Reading the interface between a minibinder and a phage tail terminator protein

The starting design is a helical minibinder of 88 residues, modelled against the phage tail terminator protein from Ideonella dechloratans. The structures and the effects on binding described here come from prediction rather than measurement, so treat them as reasonable guesses.

Target sequence: MATMTAGQAMNFALPEAAILAQLTDKLMSADACVRAVLTAPELAAVAEERQAAPAVYLVYDGPQFQGGDAAPYRVTVVHRWIVTVAVASVARMRESASRHSEAAGIIPRVVEALYGWKPLPGWKALVPFTPPKPVYSPGFAYFPLGFQTSATGAVLAQQP

Starting binder sequence: SVKISKKSIEKIIKILEKIRDNPDDSQDLLSEFFEEADKDDELSRQLRAFPAISALLMAAVISASNPERFDKFEKAVLKILKENKKDD

The two are predicted to dock like this:
């Protein structure tokens, strides 16, 4: 297999598309547990009547470069996403047990879809990282999950 | 048909500014904002009518340490506010 370039290893859009496809396939099948899986651009474009619940949001959380190697022509990039399970609130904070119960049915399916799964050849299997805490709005409860992968790419050396 | 009052718009803009100015506290700030919104019948009703605002605020919190991505989500919230502002 040819070595991945540094540019390819930096391109989070490649694994993001694969993650989006995997989530869509696993969560919105005939036994669908969510009504939508949205990325940042899709979320920014949603009209009121199209915002669905329950839903999953996929938001890129930036790159992290791993240093420490003596080889100046290789870079390892860690890419992180926050995958947020959003469940509707029936406008009552005292109903948090109901929101937790609905989210508790969705979260394992997200984990099953992504943990240990390789998004692309040459990329590491997705592994968890500590997510932000849940957040409760008047209309939704948000349960974030953290997943990361990495790729190592070569910067092309001088060519004769 | 639900519109967003000027008073509610000002509160939403204020929380965006607080998050931008205090990225390390962003999640706690958003949680506090939503707790206060539950006590404000007008804001609560308007946030329920525009669930994209709450979702984008959460996305902005996730992106609080990345100014470029935060700006994108902030602009999306501001667009919804402008398009659905209650007149006069």
């Amino acid at each position: 297999m040819a070595t991945m370039t540094a540019g390819q290893a930096m391109n989070f859009a490649l694994p993001e598309a694969a993650i989006l496809a995997q989530l869509t396939d696993k969560l919105m099948s005939a036994d669908a547990c969510v009504r939508a899986v949205l990325t940042a651009p899709e979320l920014a474009a949603v009209a009121e009547e199209r915002q669905a619940a329950p839903a999953v949001y996929l938001v890129y959380d930036g790159p992290q470069f791993q240093g420490g190697d003596a080889a100046p022509y290789r870079v390892t990039v860690v890419h992180r996403w926050i995958v947020t399970v959003a469940v509707a609130s029936v406008a009552r904070m005292r109903e948090s047990a109901s929101r937790h119960s609905e989210a508790a049915g969705i979260i394992p399916r997200v984990v099953e879809a992504l943990y240990g799964w390789k998004p692309l050849p040459g990329w590491k299997a997705l592994v968890p990282f500590t997510p932000p805490k849940p957040v409760y709005s008047p209309g939704f409860a948000y349960f974030p999950l953290g997943f990361q992968t990495s790729a190592t790419g070569a910067v092309l050396a001088q060519q004769p | 048909s639900v519109k967003i009052s000027k008073k509610s718009i000002e509160k939403i803009i204020k929380i965006l500014e607080k998050i931008r100015d205090n990225p390390d506290d962003s999640q706690d700030l958003l949680s506090e904002f939503f707790e206060e919104a539950d006590k404000d019948d007008e804001l609560s009703r308007q946030l329920r009518a525009f669930p994209a605002i709450s979702a984008l605020l959460m996305a902005a919190v996730i992106s609080a340490s990345n100014p470029e991505r935060f700006d994108k989500f902030e602009k999306a919230v501001l667009k919804i506010l402008k398009e659905n502002k209650k007149d006069d």

The binder's helix 2 runs along the target from Pro132 to Pro138, with Gln27 hydrogen bonding to the backbone of target Lys133 and Phe34 lying over target Val135 to Pro138. Helix 3 also leans on target Pro138. Helix 4 crosses the target's strands, placing Ala55, Met58 and Ile62 against a largely hydrophobic surface that includes target Tyr57, Ile82 and Tyr142. Helix 5 reaches target Ala40 and Ala44.

Each mutant is made from the incumbent, the best design so far, and compared with it. Mutations are always in the binder, as is any residue not identified as the target's.

1. Computed against the incumbent, Ala55Lys + Ile62Met is flat for binding. Ala55 sits against target Leu43 and Tyr57, with a backbone hydrogen bond to target Tyr142. The longer lysine gives these up for target Gln51 and Phe140, while position 62 moves from target Ile82 to Val59. The pose shifts and Asp38 gains a salt bridge to target Arg94, so gains may offset losses. The starting design stays.

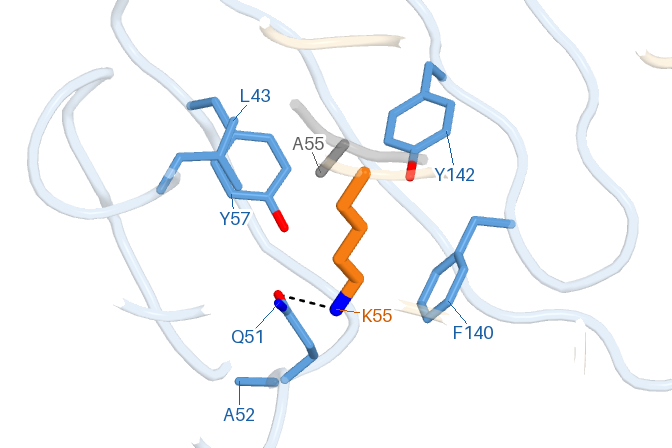
Ala55Lys near target Leu43, Gln51, Tyr57, Phe140 and Tyr142, with the old side chain gray, the new one orange and the target's residues blue. Each close-up shows one of several predicted models, with close polar atoms joined by dashes; the text counts only contacts that most of the models share.

2. For Gln27Arg + Phe73Leu, predicted binding to the target is steady. Arginine still touches target Lys133 but lacks the backbone hydrogen bond, and Asp28 loses its salt bridge to that lysine. Leu73 only grazes target Ala40, whereas phenylalanine covers both it and target Val59. The contacts do not explain why these losses cost so little. Neither mutation is kept.

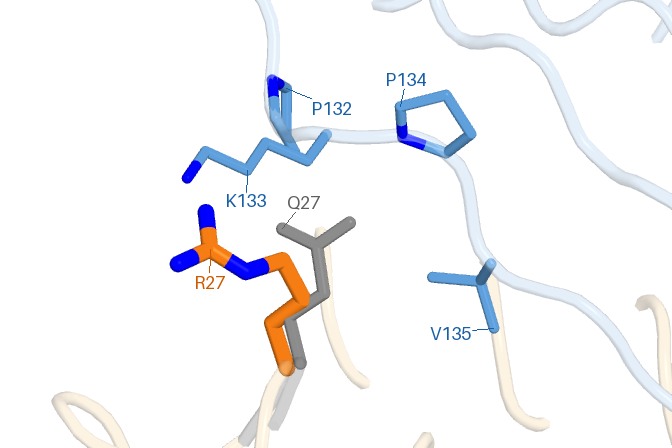
Gln27Arg beside target Pro132, Lys133 and Val135.

3. The predicted affinity of Met58Phe + Phe73Met is higher than the incumbent's. Phe58 keeps methionine's contacts with target Val135, Tyr142 and Pro144 and adds target Thr84. A broad, rigid ring plausibly fills this hydrophobic patch better. Met73 retains target Ala40 but leaves target Val59. Their separate effects are unknown, and both are carried forward.

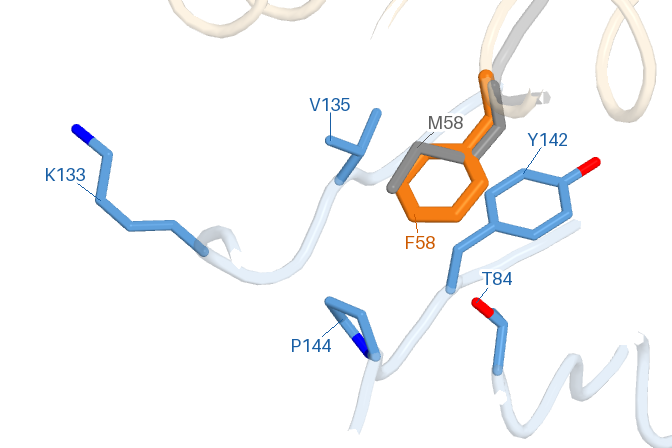
Met58Phe among target Thr84, Val135, Tyr142 and Pro144.

4. Set against the incumbent, the modelled affinity of Gln27His + Phe50His comes out ahead. His27 reproduces glutamine's packing and its hydrogen bond to the target Lys133 backbone. In the loop before helix 4, Phe50 rests on target Glu48, while His50 finds no stable partner. Elsewhere, Lys79 gains a salt bridge to that glutamate and Arg69 meets target Tyr60, so the benefit may be indirect. Both histidines are kept.

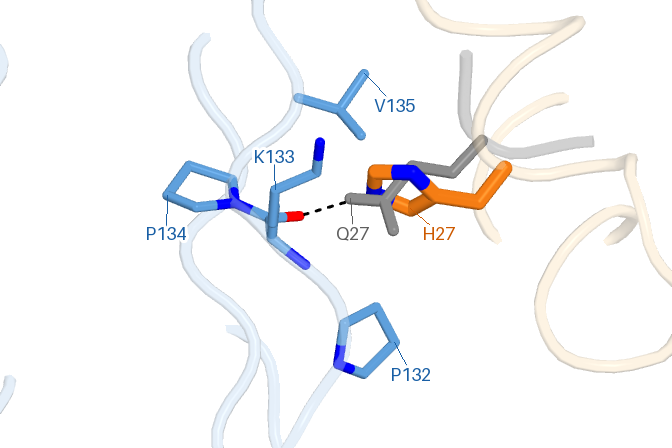
Gln27His alongside target Pro132, Lys133 and Val135.

5. The His27Ala + Glu83Gln mutant is predicted to bind less strongly than the incumbent. Alanine cannot hydrogen bond through its side chain and only brushes target Val135. Gln83 removes a negative charge near target Glu48, which should ease repulsion, but the Lys79 salt bridge also disappears. Lost contact at position 27 may contribute, and the mutant is set aside.

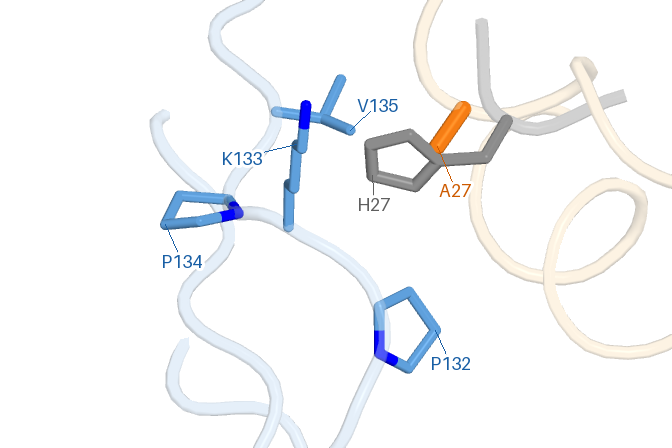
His27Ala next to target Pro132, Lys133 and Val135.

6. In the computed comparison, Phe34Leu + Ala55Gly is negative for binding. Leucine covers target Tyr136 and Ser137 but misses Val135 and Pro138 on either side. Glycine preserves the backbone bond to target Tyr142 but has no methyl for target Leu43 and Tyr57, and tends to loosen helices. New hydrogen bonds from Ser54 apparently cannot compensate, and the incumbent stands.

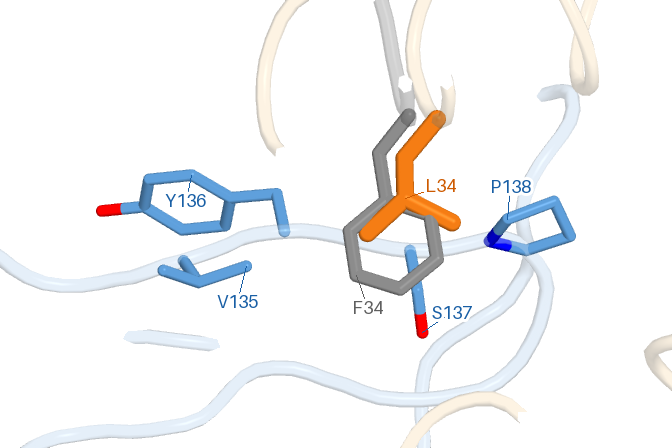
Phe34Leu over target Val135, Tyr136, Ser137 and Pro138.

7. For Ser54Leu + Phe58Ile, predicted binding is much lower. The mutant cannot be placed reliably, so we have only the old contacts to reason from. Ser54 lies close to target Ser137, Pro138 and Tyr142, where leucine may be cramped. Isoleucine probably covers less of the patch under Phe58. Both are dropped.

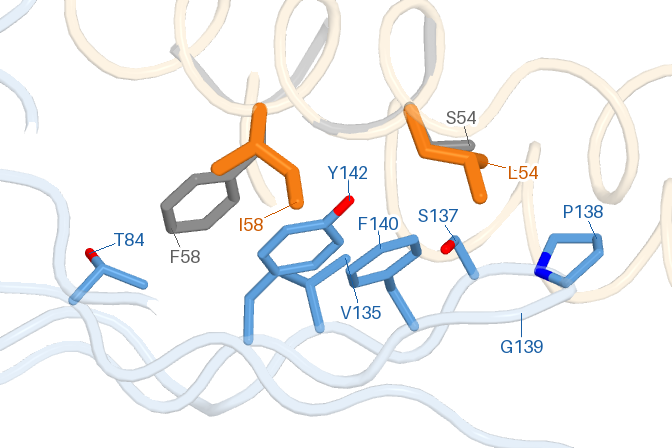
Phe58Ile and Ser54Leu, laid onto the incumbent's pose, near target Thr84, Val135, Ser137, Pro138 and Tyr142.

8. The expected affinity of His27Gln + Ala76Lys is far below the incumbent's. Glutamine keeps the backbone bond to target Lys133 but now packs only against target Pro132. Lys76 touches target Ala44, just as alanine does. Such modest changes do not account for so large a fall, though they show that keeping this hydrogen bond is no guarantee. The incumbent remains.

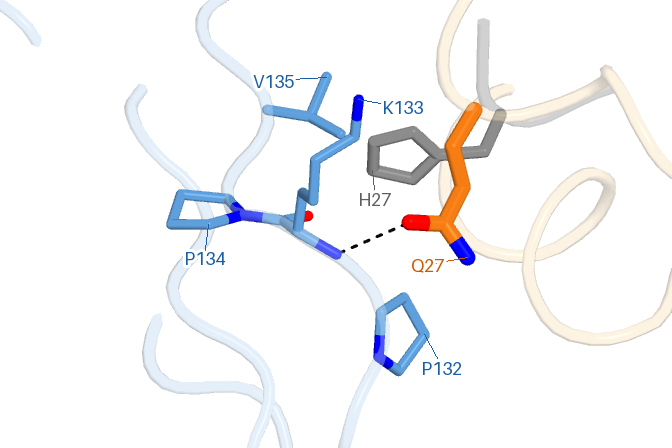
His27Gln facing target Pro132, Lys133 and Val135.

9. In modelled affinity, Asp38Gln + Ile62Asn comes out behind the incumbent. Gln38 gains a hydrogen bond to the target Tyr136 backbone and packs against target Pro138. Ile62 spans target Val59 and Ile82, whereas asparagine reaches only Ile82, and several helix 5 contacts vanish. A polar amide against a greasy surface may cost more than the new bond returns. Neither mutation stays.

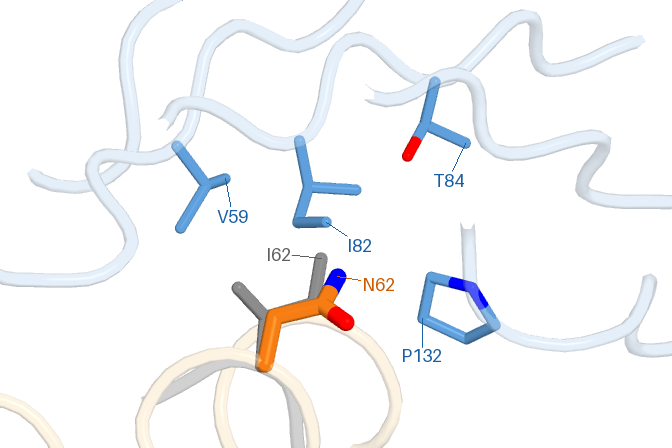
Ile62Asn beside target Val59 and Ile82.

10. Phe34Ile + Ala52Ile is predicted to bind far less strongly than the incumbent. Ile34 keeps target Ser137 and Pro138 but loses Val135 and Tyr136. Ile52 makes more contact than alanine, reaching target Leu43, Glu48 and Gln51, while Lys79 loses its salt bridge. Extra packing in one place seemingly fails to replace the ring's coverage in another, and the mutant is discarded.

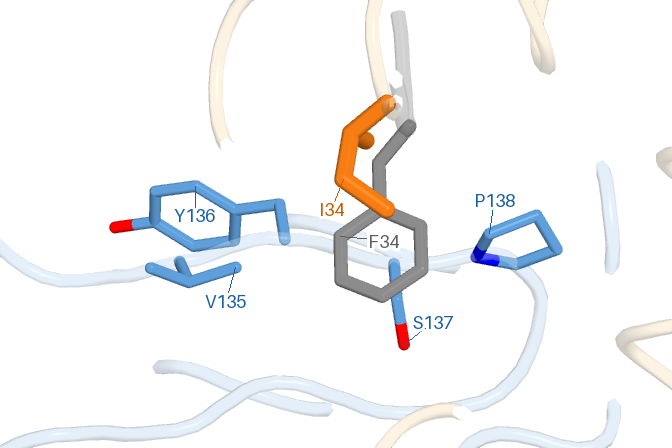
Phe34Ile above target Val135, Tyr136, Ser137 and Pro138.

11. Computed against the incumbent, Phe34Met + Phe58Val is strongly negative for binding. Met34 touches only target Tyr136 and Ser137. Val58 holds target Val135 and Tyr142 but falls short of Thr84 and Pro144. Both replacements are hydrophobic, which suggests that size and shape matter here too. Both phenylalanines stay.

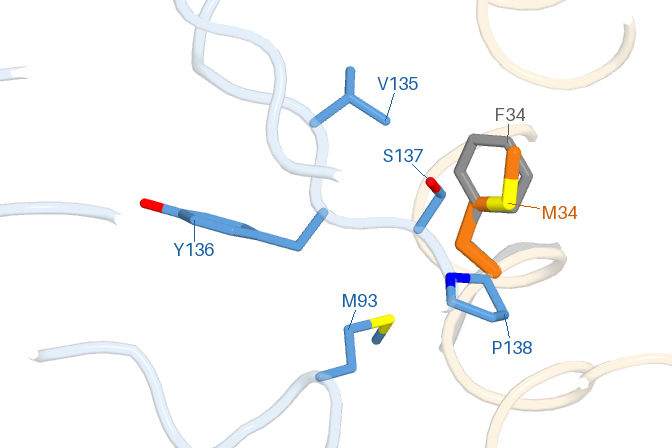
Phe34Met near target Val135, Tyr136, Ser137 and Pro138.

12. For Phe34Arg + Ile62Met, expected binding is far lower, and no trustworthy pose emerges. Arginine puts a flexible, charged chain where a ring lies over target Val135 to Pro138. Methionine replaces the isoleucine on target Val59 and Ile82. Because Ile62Met is tolerated in mutant 1, albeit in another background, arginine is the likelier cause. The incumbent is unchanged.

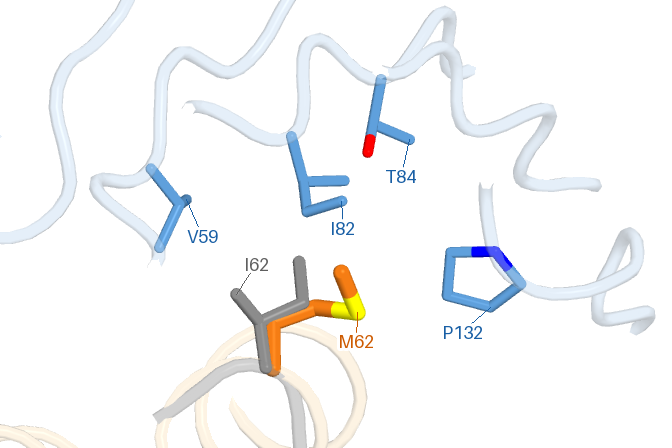
Ile62Met, laid onto the incumbent's pose, by target Val59 and Ile82.

13. The predicted affinity of Ser63Asn + Glu74Lys is far higher than the incumbent's. Ser63 only skims target Val59, but the longer asparagine hydrogen bonds to the backbone of target Tyr60, a sensible use for an amide beside a strand. Ser54 and Ala55 also settle against target Tyr142, although the Lys79 salt bridge goes. Position 74 makes no lasting target contact in either form, but its charge reversal could act indirectly. Both mutations enter the incumbent.

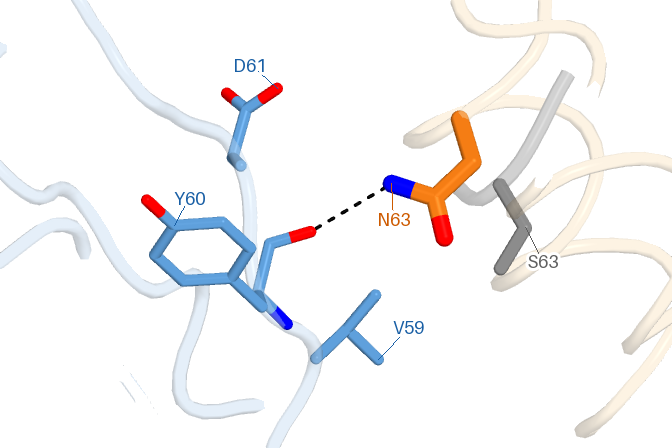
Ser63Asn beside target Val59, Tyr60 and Asp61.

14. Set against this new incumbent, His27Lys + Lys79Val comes out far behind in predicted affinity. His27 bonds to the backbone of target Lys133, and Lys79 now bonds to that of target Ala44. Both bonds go: Lys27 merely packs against target Pro132 and Val135, and Val79 loses touch with the target. Helix 4 also sheds contacts, perhaps because its flanking supports weaken. Neither change is adopted.

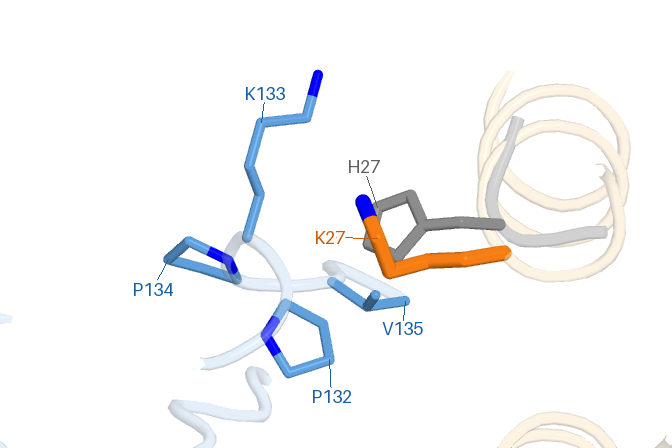
His27Lys by target Pro132, Lys133 and Val135.

15. The Leu30Pro + Lys79Trp mutant is expected to bind far less strongly than the incumbent, and its position on the target is uncertain. Leu30 only brushes target Val135, but proline lacks a backbone NH and may disrupt helix 2. Bulky tryptophan is unlikely to reproduce lysine's bond to target Ala44. Both are rejected.

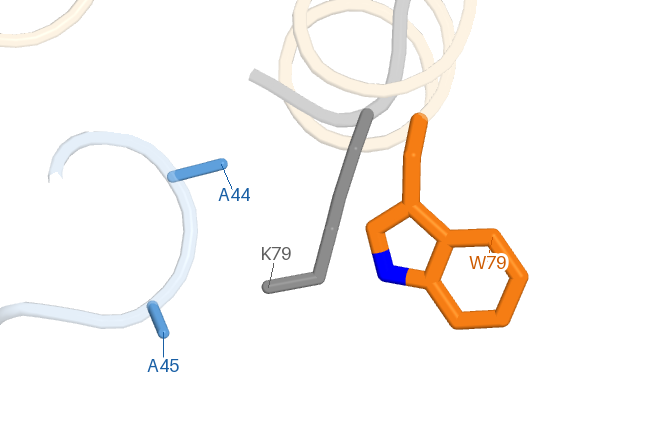
Lys79Trp, laid onto the incumbent's pose, near target Ala44 and Ala45.

16. By computation, Ala59Arg + Ile80Ala is sharply negative for binding. The binder's Ala59 sits against the target's Val59, whereas arginine meets target Leu43 in a different overall pose. Ala80 loses isoleucine's light touch on target Ala44. The original arrangement may have no room for a long, charged side chain at 59. The incumbent holds.

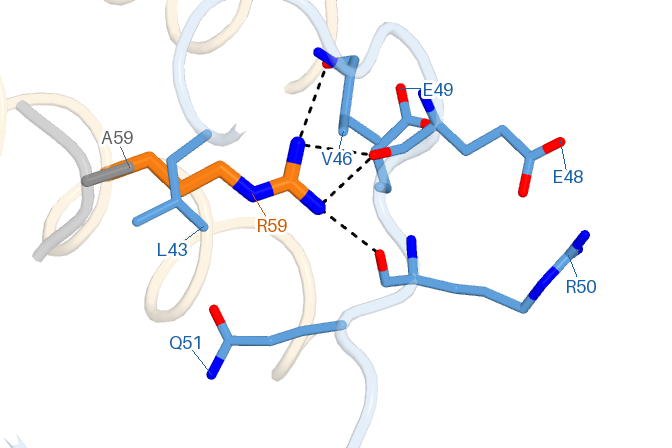
Ala59Arg, with the old binder laid onto the new pose, near target Leu43, Val46, Glu48 and Gln51.

17. For Phe34Ile + Ser54Phe, predicted binding is much lower, with no dependable pose to inspect. The ring over target Val135 to Pro138 is removed, and another is introduced where the small Ser54 meets target Tyr142. Lost coverage and crowding are both plausible, and mutants 10 and 7 point the same way. Neither mutation is retained.

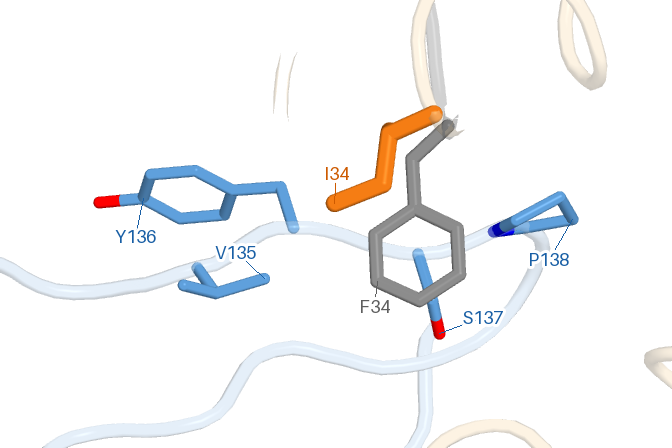
Phe34Ile, laid onto the incumbent's pose, over target Val135 to Pro138.

18. The modelled affinity of Phe34His + Asn66Ala is lower than the incumbent's. Histidine keeps a flat ring on target Tyr136, Ser137 and Pro138 and adds a hydrogen bond to the Tyr136 backbone, but misses target Val135. Ala66 loses a faint contact with target Gly62. The smaller, more polar ring may be an incomplete substitute, and the incumbent stays.

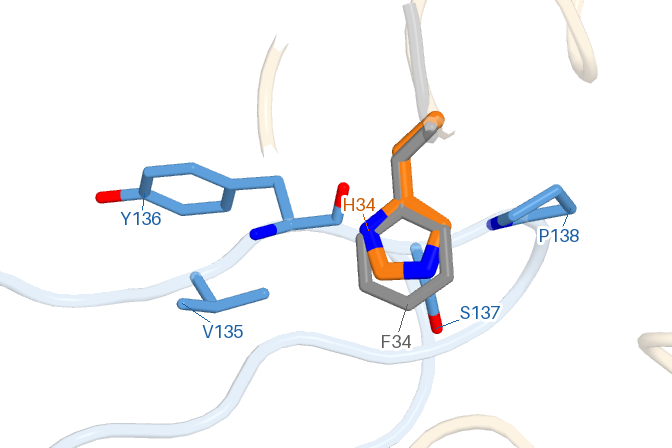
Phe34His against target Val135, Tyr136, Ser137 and Pro138.

The best design overall is mutant 13, which carries Gln27His + Phe50His + Met58Phe + Ser63Asn + Phe73Met + Glu74Lys. Its interface is modelled with confidence, and it is predicted to bind far better than the starting design.

Final binder sequence: SVKISKKSIEKIIKILEKIRDNPDDSHDLLSEFFEEADKDDELSRQLRAHPAISALLFAAVINASNPERFDKMKKAVLKILKENKKDD

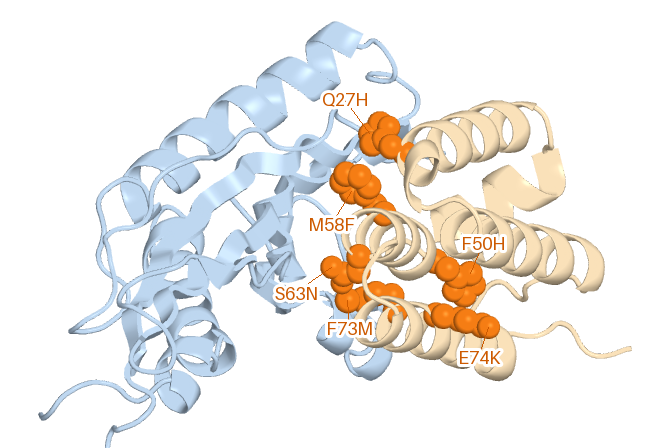
The final complex, with the target pale blue, the binder pale orange and the side chains that differ from the start shown as orange spheres.

What does this target want? Since mutations come in pairs, each preference is an inference, but the predictions favor an aromatic core. Phe34 covers target Val135 to Pro138, and every mutant replacing it falls behind. Phe58 spans target Thr84, Val135, Tyr142 and Pro144. Around them, the favored side chains are small at 54, 55 and 59, where helix 4 lies close to the target, and hydrophobic at 62, over target Val59 and Ile82.

At the edges, the predictions favor polar side chains that reach the target's backbone: His27 to Lys133, Asn63 to Tyr60, Arg69 to Gly62 and Lys79 to Ala44. In the final model, His50 also hydrogen bonds to target Glu48, and Met73 rests on target Ala40 and Pro41.

They argue against giving up either aromatic anchor, adding bulk at 54 or 59, making 62 polar or putting proline in helix 2. An extra hydrogen bond is not predicted to rescue a design that loses its hydrophobic packing.